# Designing a minibinder against adenosylcobinamide kinase

The binder covers a surface of adenosylcobinamide kinase from Veillonellaceae that combines an arginine-bearing helix, a largely nonpolar patch and several loops. Every structure and outcome here is a model's prediction, not an experimental finding.

Target sequence: MGTLIVVTGGSRSGKSEFAENLARQRSKKTVYIATAVADDEEMKARVARHQKRRPKGWQTVEAACDLPNVTAQAACKYETVLIDSLTTYAASFLYAHRHDESQDTENAALQEMHSLAKAVKTNGATVIIVTDEVGSGIVPDNAVSRAFRDVLGSMNSVLAAEADRVYLSVAGLTVDLKKISVRAEEEI

Starting binder, a 66-residue helical miniprotein: HKTREEIEGLSDEEFDAYNRELAEEYGAEYDAAWERFKAGDQSGEVIAKLDEAFFNNLFAVALASQ

Modelled complex:
């Protein structure tokens, strides 16, 4: 049985550093899955700058699509898989579905995340996924950005429900949300 | 837009700010193309501008979120 770990937080929360340190502590055989992929030189430069903080010595696999299958394959070869990030994956996903009805896009996103969770659980590796907490966004208020927040939020909800651990990073501090979470029906 | 060397030299704070500036720029490009589309200009040029601005806005937002 594989282990699914979600690390979430806002911009500059320390979430990527925590995820990288967690992966390093667990294994020397880690692969990085890069989800931001570009085809023009300015975008390539921004993607490269974004990836600059990646720990040295890790192999990198690119996945702008088909993340469940890429993750399953990586989990067969590596003890730990670090996906950074679900955020850029969601951007690629929404772009690929830009001409679909929003309900169909959301349903496809949910199915994709269930498939990803299954790919993790049916393999023996630890998979750590970095994502963004969408409630703290400083993004332009337009139809595209709202659709992005909806899709990413749906993806986060599925993965968090399936995860063995969910970490929240705020201001460089990290907590294990599943250790402290409560359900409203249990509080009455 | 910045060159490769300029982008490579940005601090984390500067990189986030640059991506937020791009998100605003591409959001404005999307809005302008959308207004043309609504006004009846549904040419291939306008549709291409909508798709390009959509893509670039999304990725600027996503990269600024890190």
């Amino acid at each position: 049985m594989g282990t699914l770990i979600v690390v979430t937080g806002g911009s500059r929360s320390g979430k990527s550093e925590f995820a990288e340190n967690l992966a390093r502590q667990r294994s020397k055989k880690t692969v990085y899955i890069a989800t931001a992929v570009a085809d023009d030189e300015e975008m390539k430069a921004r993607v490269a700058r974004h990836q600059k903080r990646r720990p040295k010595g890790w192999q990198t696999v690119e996945a702008a699509c088909d993340l469940p299958n890429v993750t399953a394959q990586a989990a067969c070869k590596y003890e730990t898989v670090l996906i950074d990030s679900l955020t850029t994956y969601a951007a690629s996903f929404l772009y690929a579905h830009r001409h679909d009805e929003s309900q169909d896009t959301e349903n496809a996103a949910l199915q994709e995340m269930h498939s990803l969770a299954k790919a993790v659980k049916t393999n023996g590796a630890t998979v750590i996924i970095v994502t963004d907490e969408v409630g703290s966004g400083i993004v332009p208020d337009n139809a595209v950005s709202r659709a992005f927040r909806d899709v990413l939020g749906s993806m986060n909800s599925v993965l968090a429900a399936e995860a063995d651990r969910v970490y929240l990073s705020v201001a460089g501090l990290t907590v294990d949300l599943k250790k402290i979470s409560v359900r409203a029906e249990e509080e009455i | 837009h910045k060159t490769r060397e300029e982008i490579e030299g940005l601090s984390d704070e500067e990189f986030d700010a640059y991506n937020r500036e791009l998100a605003e720029e591409y959001g404005a490009e999307y809005d302008a193309a959308w207004e043309r589309f609504k006004a009846g200009d549904q040419s291939g040029e306008v549709i291409a501008k909508l798709d390009e601005a959509f893509f670039n806005n999304l990725f600027a937002v996503a990269l600024a979120s890190q």

Each round mutates the incumbent, the best design so far, and is compared with it. Mutations are always in the binder, and target residues are identified as such.

## Round 1: L10D + F15D

Does L10D + F15D make the binder stickier to the target?

Result: No, it is predicted to be far less sticky. In the incumbent, the backbone of loop residue L10 hydrogen-bonds to target R49, while F15 in helix 2 rests against target R46, R49 and H50. Aspartate cannot replace that broad ring, a plausible cost, but the variant has no reliable pose to examine. The starting design stays.

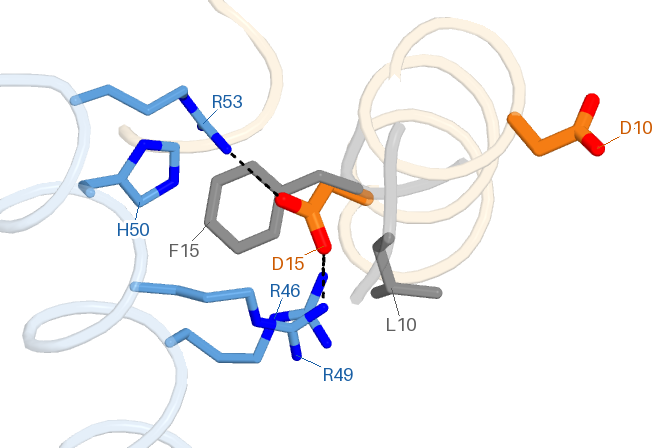
F15D and L10D near target R46, R49, H50 and R53, with old side chains gray, new ones orange and target residues blue. The close-ups each come from a single predicted structure, whose polar contacts are dashed; only those that persist from model to model count as bonds in the text.

## Round 2: D12F + D51G

Does D12F + D51G render the binder less effective at binding?

Result: Yes, far less effective, by prediction. D12 in helix 2 normally forms a salt bridge with target R49, and D51 in helix 3 with target R98. Both charges disappear, and glycine may also loosen the helix. The model cannot place this variant confidently, and neither mutation is kept.

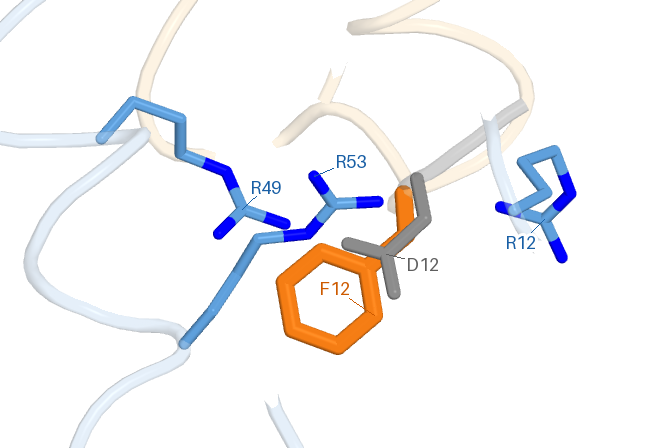
D12F beside target R12, R49 and R53.

## Round 3: L63F

What would you expect L63F to do to binding strength?

Result: It is predicted to strengthen binding. Near the end of helix 3, L63 touches target R46 and H50. Phenylalanine keeps both and also reaches target A36, M43, V47 and T88, apparently filling a pocket that leucine leaves partly empty. Elsewhere, the binder's A23 gains a backbone hydrogen bond to target N142. L63F joins the incumbent.

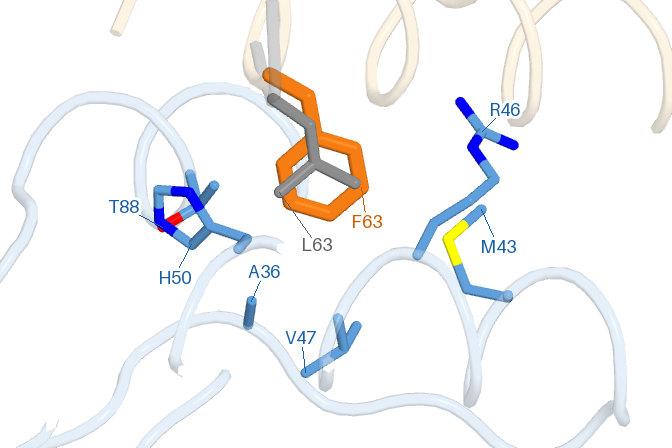
L63F among target A36, M43, R46, V47, H50 and T88.

## Round 4: E13Q + G27A

Does binding survive E13Q + G27A intact?

Result: No, predicted binding weakens sharply. Both sites lie in helix 2. Position 13 only grazes target R12, before and after. The methyl added at 27 presses on target N142, and A23 loses its bond to that residue. Crowding or the lost negative charge could be responsible. The incumbent stands.

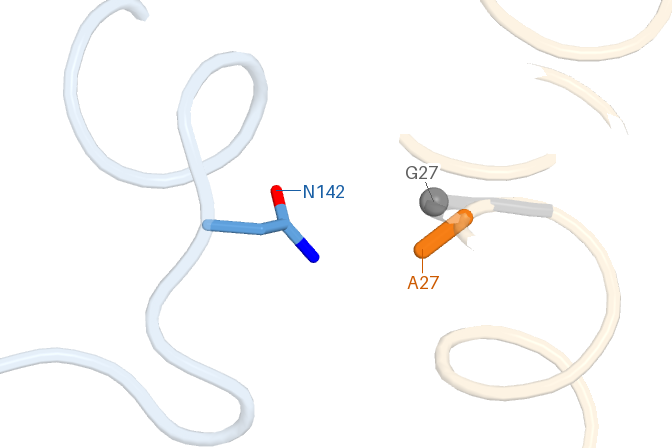
G27A next to target N142.

## Round 5: H1N

Does H1N, at the binder's N-terminus, make it stickier?

Result: No, the model makes it much less sticky. Histidine and asparagine alike merely brush target E42. Distant contacts with target I138, V139 and N142 are lost, but nothing local explains so large a drop. H1 stays.

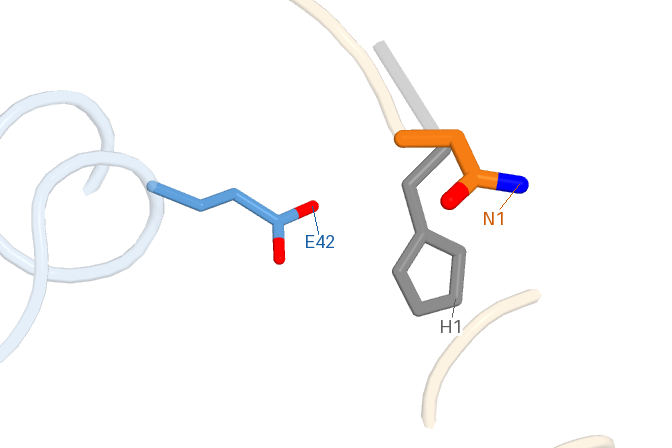
H1N near target E42.

## Round 6: D51N

Does D51N leave the binder less effective?

Result: Yes, its computed binding is far poorer. Asparagine is about the size of aspartate but neutral, so it cannot keep the salt bridge to target R98, and no dependable pose emerges. This lone mutation suggests that the charge matters, and that D51G could have sufficed for the loss in round 2. D51 stays.

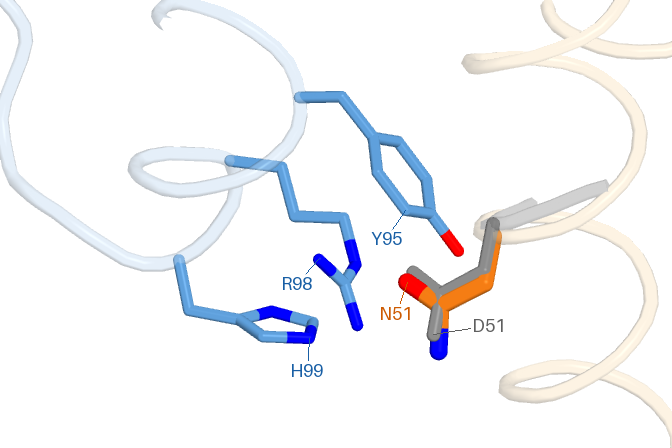
D51N, overlaid on the incumbent's pose, with target Y95, R98 and H99.

## Round 7: D12E + Q66H

What, if anything, should D12E + Q66H do to binding?

Result: The prediction is a large weakening. E12 preserves the salt bridge to target R49. At the C-terminus, histidine exchanges glutamine's hydrogen bonds with target R12, H50 and S85 for bonds with target K15 and D84, and the binder's A64 loses its bond to target S11. The rearranged tail is the likelier cause, though it is not tested alone. Both mutations are dropped.

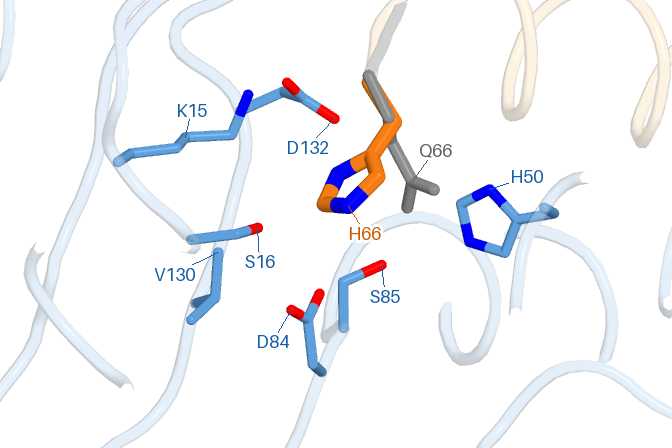
Q66H among target K15, S16, H50, D84, S85, V130 and D132.

## Round 8: Y18F

Does binding come through Y18F intact?

Result: No, it is predicted to weaken. Y18 in helix 2 hydrogen-bonds to target E42. Phenylalanine lacks the hydroxyl and leans on target R46 instead, which seems an inadequate exchange, even with a salt bridge gained between the binder's R4 and target E41. Y18 stays.

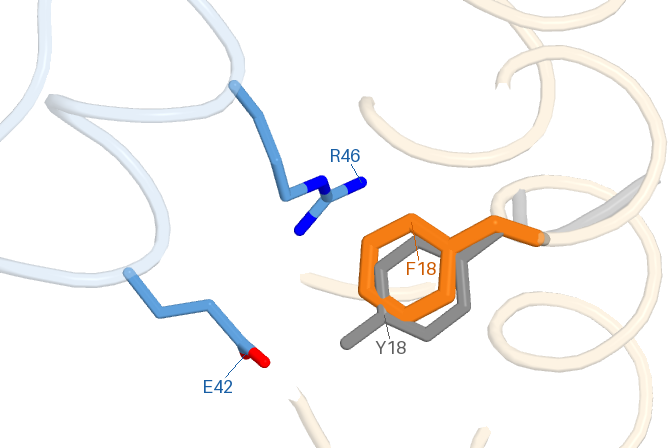
Y18F with target E42 and R46.

## Round 9: F63T

Is the binder stickier with F63T?

Result: No, it is expected to be far less sticky. Small, polar threonine only skims target R46 and vacates the pocket that the ring fills. Together with round 3, this suggests that nonpolar bulk counts here. F63 stays.

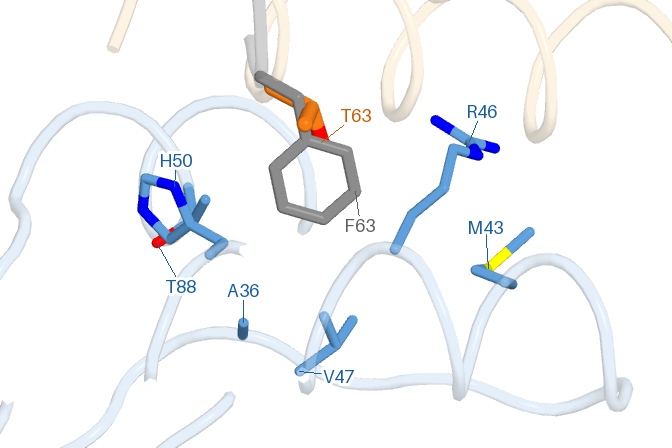
F63T among target A36, M43, R46, V47, H50 and T88.

## Round 10: F15L + A62V

Does F15L + A62V make the binder less effective?

Result: Yes, much less effective in the model. L15 keeps contact with target R49 but loses target R46 and H50. In helix 3, V62 meets target T88 and F148 as alanine does, yet the binder's pose shifts. Lost packing at 15, crowding at 62 or both may be responsible. Neither is kept.

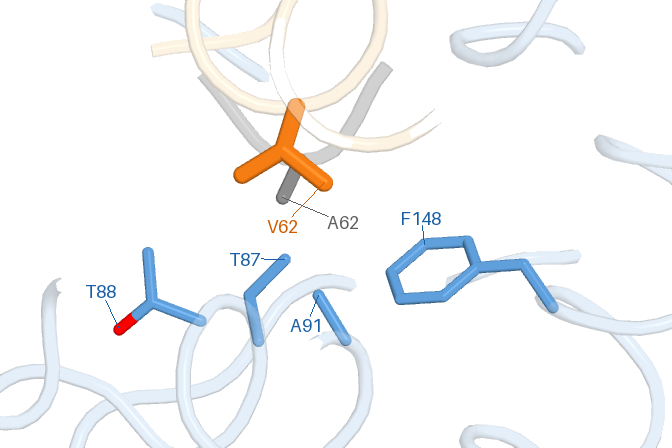
A62V facing target T87, T88, A91 and F148.

## Round 11: F59R + F63I

How would you expect F59R + F63I to affect binding?

Result: Predicted binding falls steeply. F59 in helix 3 lies against target M43, A91 and S92. Arginine keeps M43 but swaps the others for salt bridges with target D39 and D40. From the pocket at 63, isoleucine retains only target M43 and R46. The new charge pairs apparently cannot make up for the lost aromatic packing. The incumbent stands.

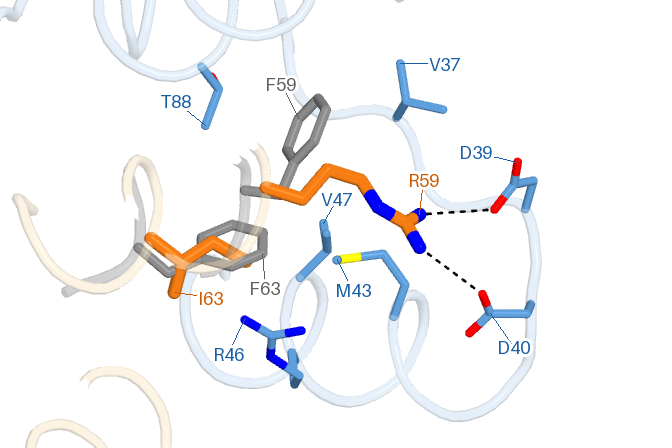
F59R and F63I with target V37, D39, D40, M43, R46, V47 and T88.

## Round 12: A62I

Does binding survive A62I intact?

Result: No, computed binding is far weaker. Isoleucine still meets target F148 but touches target T87 instead of T88, while binder helix 2 loses contacts with target V139, P140 and N142. As with valine in round 10, a larger, branched side chain may wedge the surfaces apart. A62 stays.

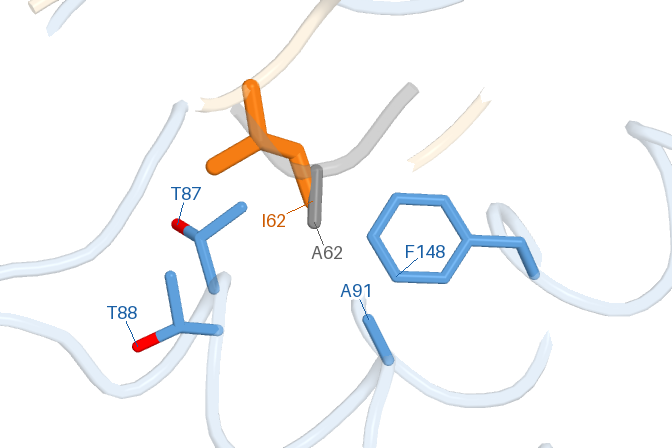
A62I facing target T87, T88, A91 and F148.

## Round 13: L58M + S65D

Does L58M + S65D make the binder stickier?

Result: No, it is modelled as far less sticky. In helix 3, M58 keeps leucine's contacts with target A91, L94, Y95 and V144 but loses target F148. S65 has a backbone hydrogen bond with target S11 and touches target D132. Aspartate loses that bond and puts negative charge beside D132, so repulsion is a plausible cause, though not an isolated one. Both mutations are dropped.

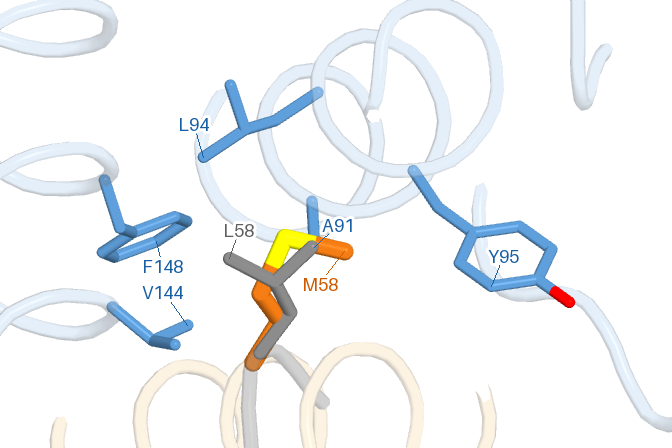
L58M among target A91, L94, Y95, V144 and F148.

## Round 14: N57T + L58A

Does N57T + L58A render the binder less effective?

Result: No, it is predicted to be more effective. T57 still touches target V144 but gives up asparagine's hydrogen bonds to target N142 and S145, and A58 touches only target A91. Meanwhile, the binder's D31 gains a hydrogen bond to the backbone of target A143, and Q66 gains a backbone bond to target S11. Smaller side chains may let the binder settle differently, since the local losses do not explain the gain. Both mutations join the incumbent.

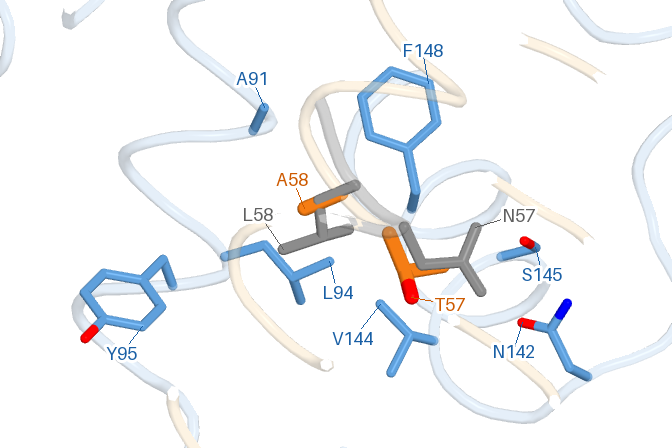
L58A and N57T with target A91, L94, Y95, N142, V144, S145 and F148.

## Round 15: L10D + D16E

What would you expect L10D + D16E to do to binding strength?

Result: Probably nothing, as predicted binding is about the same. D10 keeps the bond to target R49, which needs only its backbone. E16 in helix 2 keeps aspartate's hydrogen bond to target S11 and salt bridge with target R12. This tolerance points to F15D as the likelier problem in round 1. The incumbent is retained.

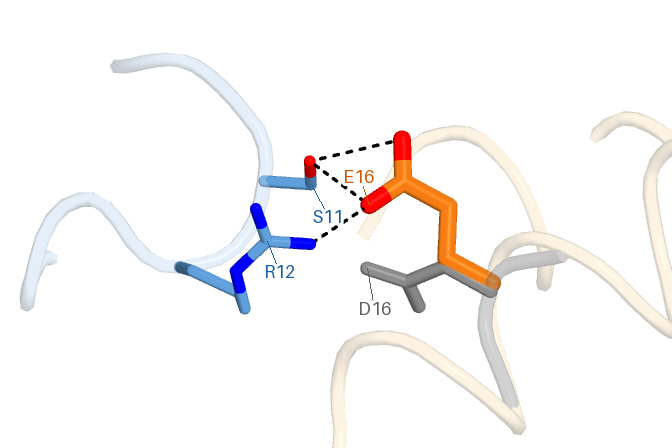
D16E with target S11 and R12.

## Round 16: E13A + F54R

Is binding still intact after E13A + F54R?

Result: No, it weakens in the prediction. A13 loses most of glutamate's contact with target R12. In helix 3, F54 sits against target L94, Y95, R98 and V144. Arginine adds a hydrogen bond to the L94 backbone but loses Y95 and brings positive charge near R98, a seemingly poorer match. Either mutation could contribute, and neither is kept.

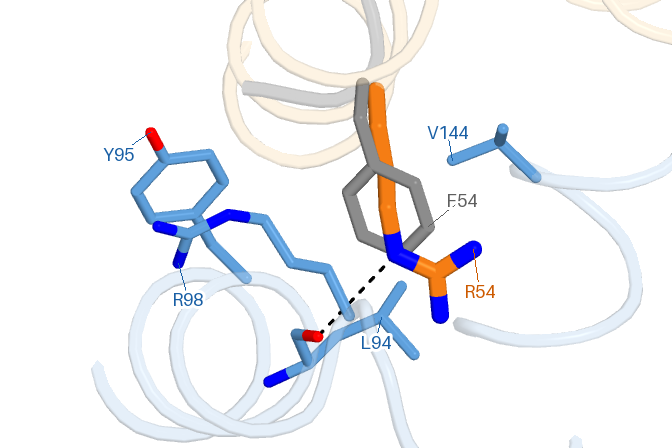
F54R among target L94, Y95, R98 and V144.

## Round 17: I7M + V61Y

Does I7M + V61Y make the binder stickier?

Result: Yes, it is predicted to be stickier. In helix 1, M7 keeps target A45 and R46 and trades target R49 for E42. In helix 3, Y61 keeps valine's contacts with target S145 and F148, extends to target P140 and R149, and hydrogen-bonds to R149. Its ring and hydroxyl seem suited to this partly polar edge, though I7M may share the credit. The binder's A23 loses its bond to target N142, so that bond appears dispensable. Both mutations are kept.

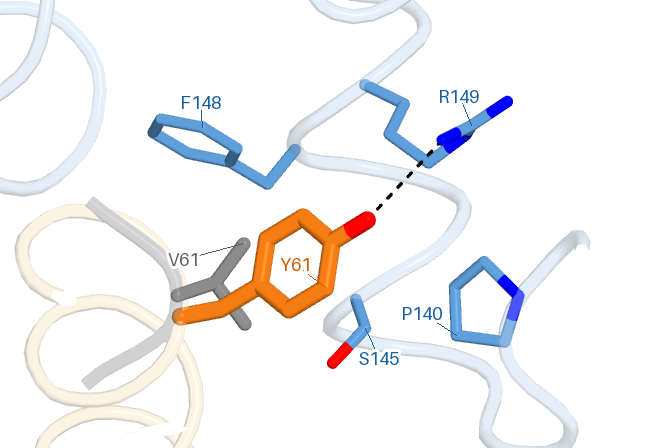
V61Y with target P140, S145, F148 and R149.

## The final design

The best design carries I7M + N57T + L58A + V61Y + L63F. It has a confidently modelled interface and is predicted to bind far better than the start.

Final sequence: HKTREEMEGLSDEEFDAYNRELAEEYGAEYDAAWERFKAGDQSGEVIAKLDEAFFNTAFAYAFASQ

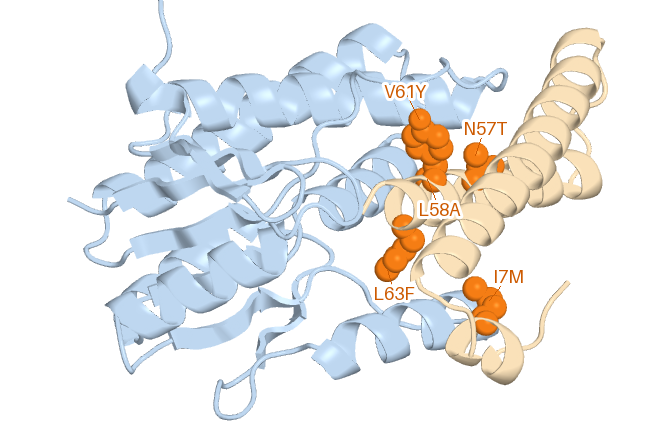
The final complex, with the target pale blue, the binder pale orange and the side chains that differ from the start as orange spheres.

## What this target wants

The predictions favor a large aromatic at binder position 63, against target M43, R46 and T88, beside a small alanine at 62. They also favor an acid at 51 for target R98. Single mutations support these preferences, along with tyrosine over phenylalanine at 18, although Y26 is the binder's hydrogen-bond partner for target E42 in the final model.

Paired mutations give less certain support to phenylalanines at 15, 54 and 59, tyrosine at 61 with methionine at 7, and compact residues at 57 and 58. Acids at 12 and 16 complement target R49 and R12.

The predictions disfavor neutralizing D51, shrinking F63 or putting a branched side chain at 62. More tentatively, they argue against charging the interface phenylalanines, placing an acid at 65 beside target D132, or disturbing the hydrogen bonds of Q66.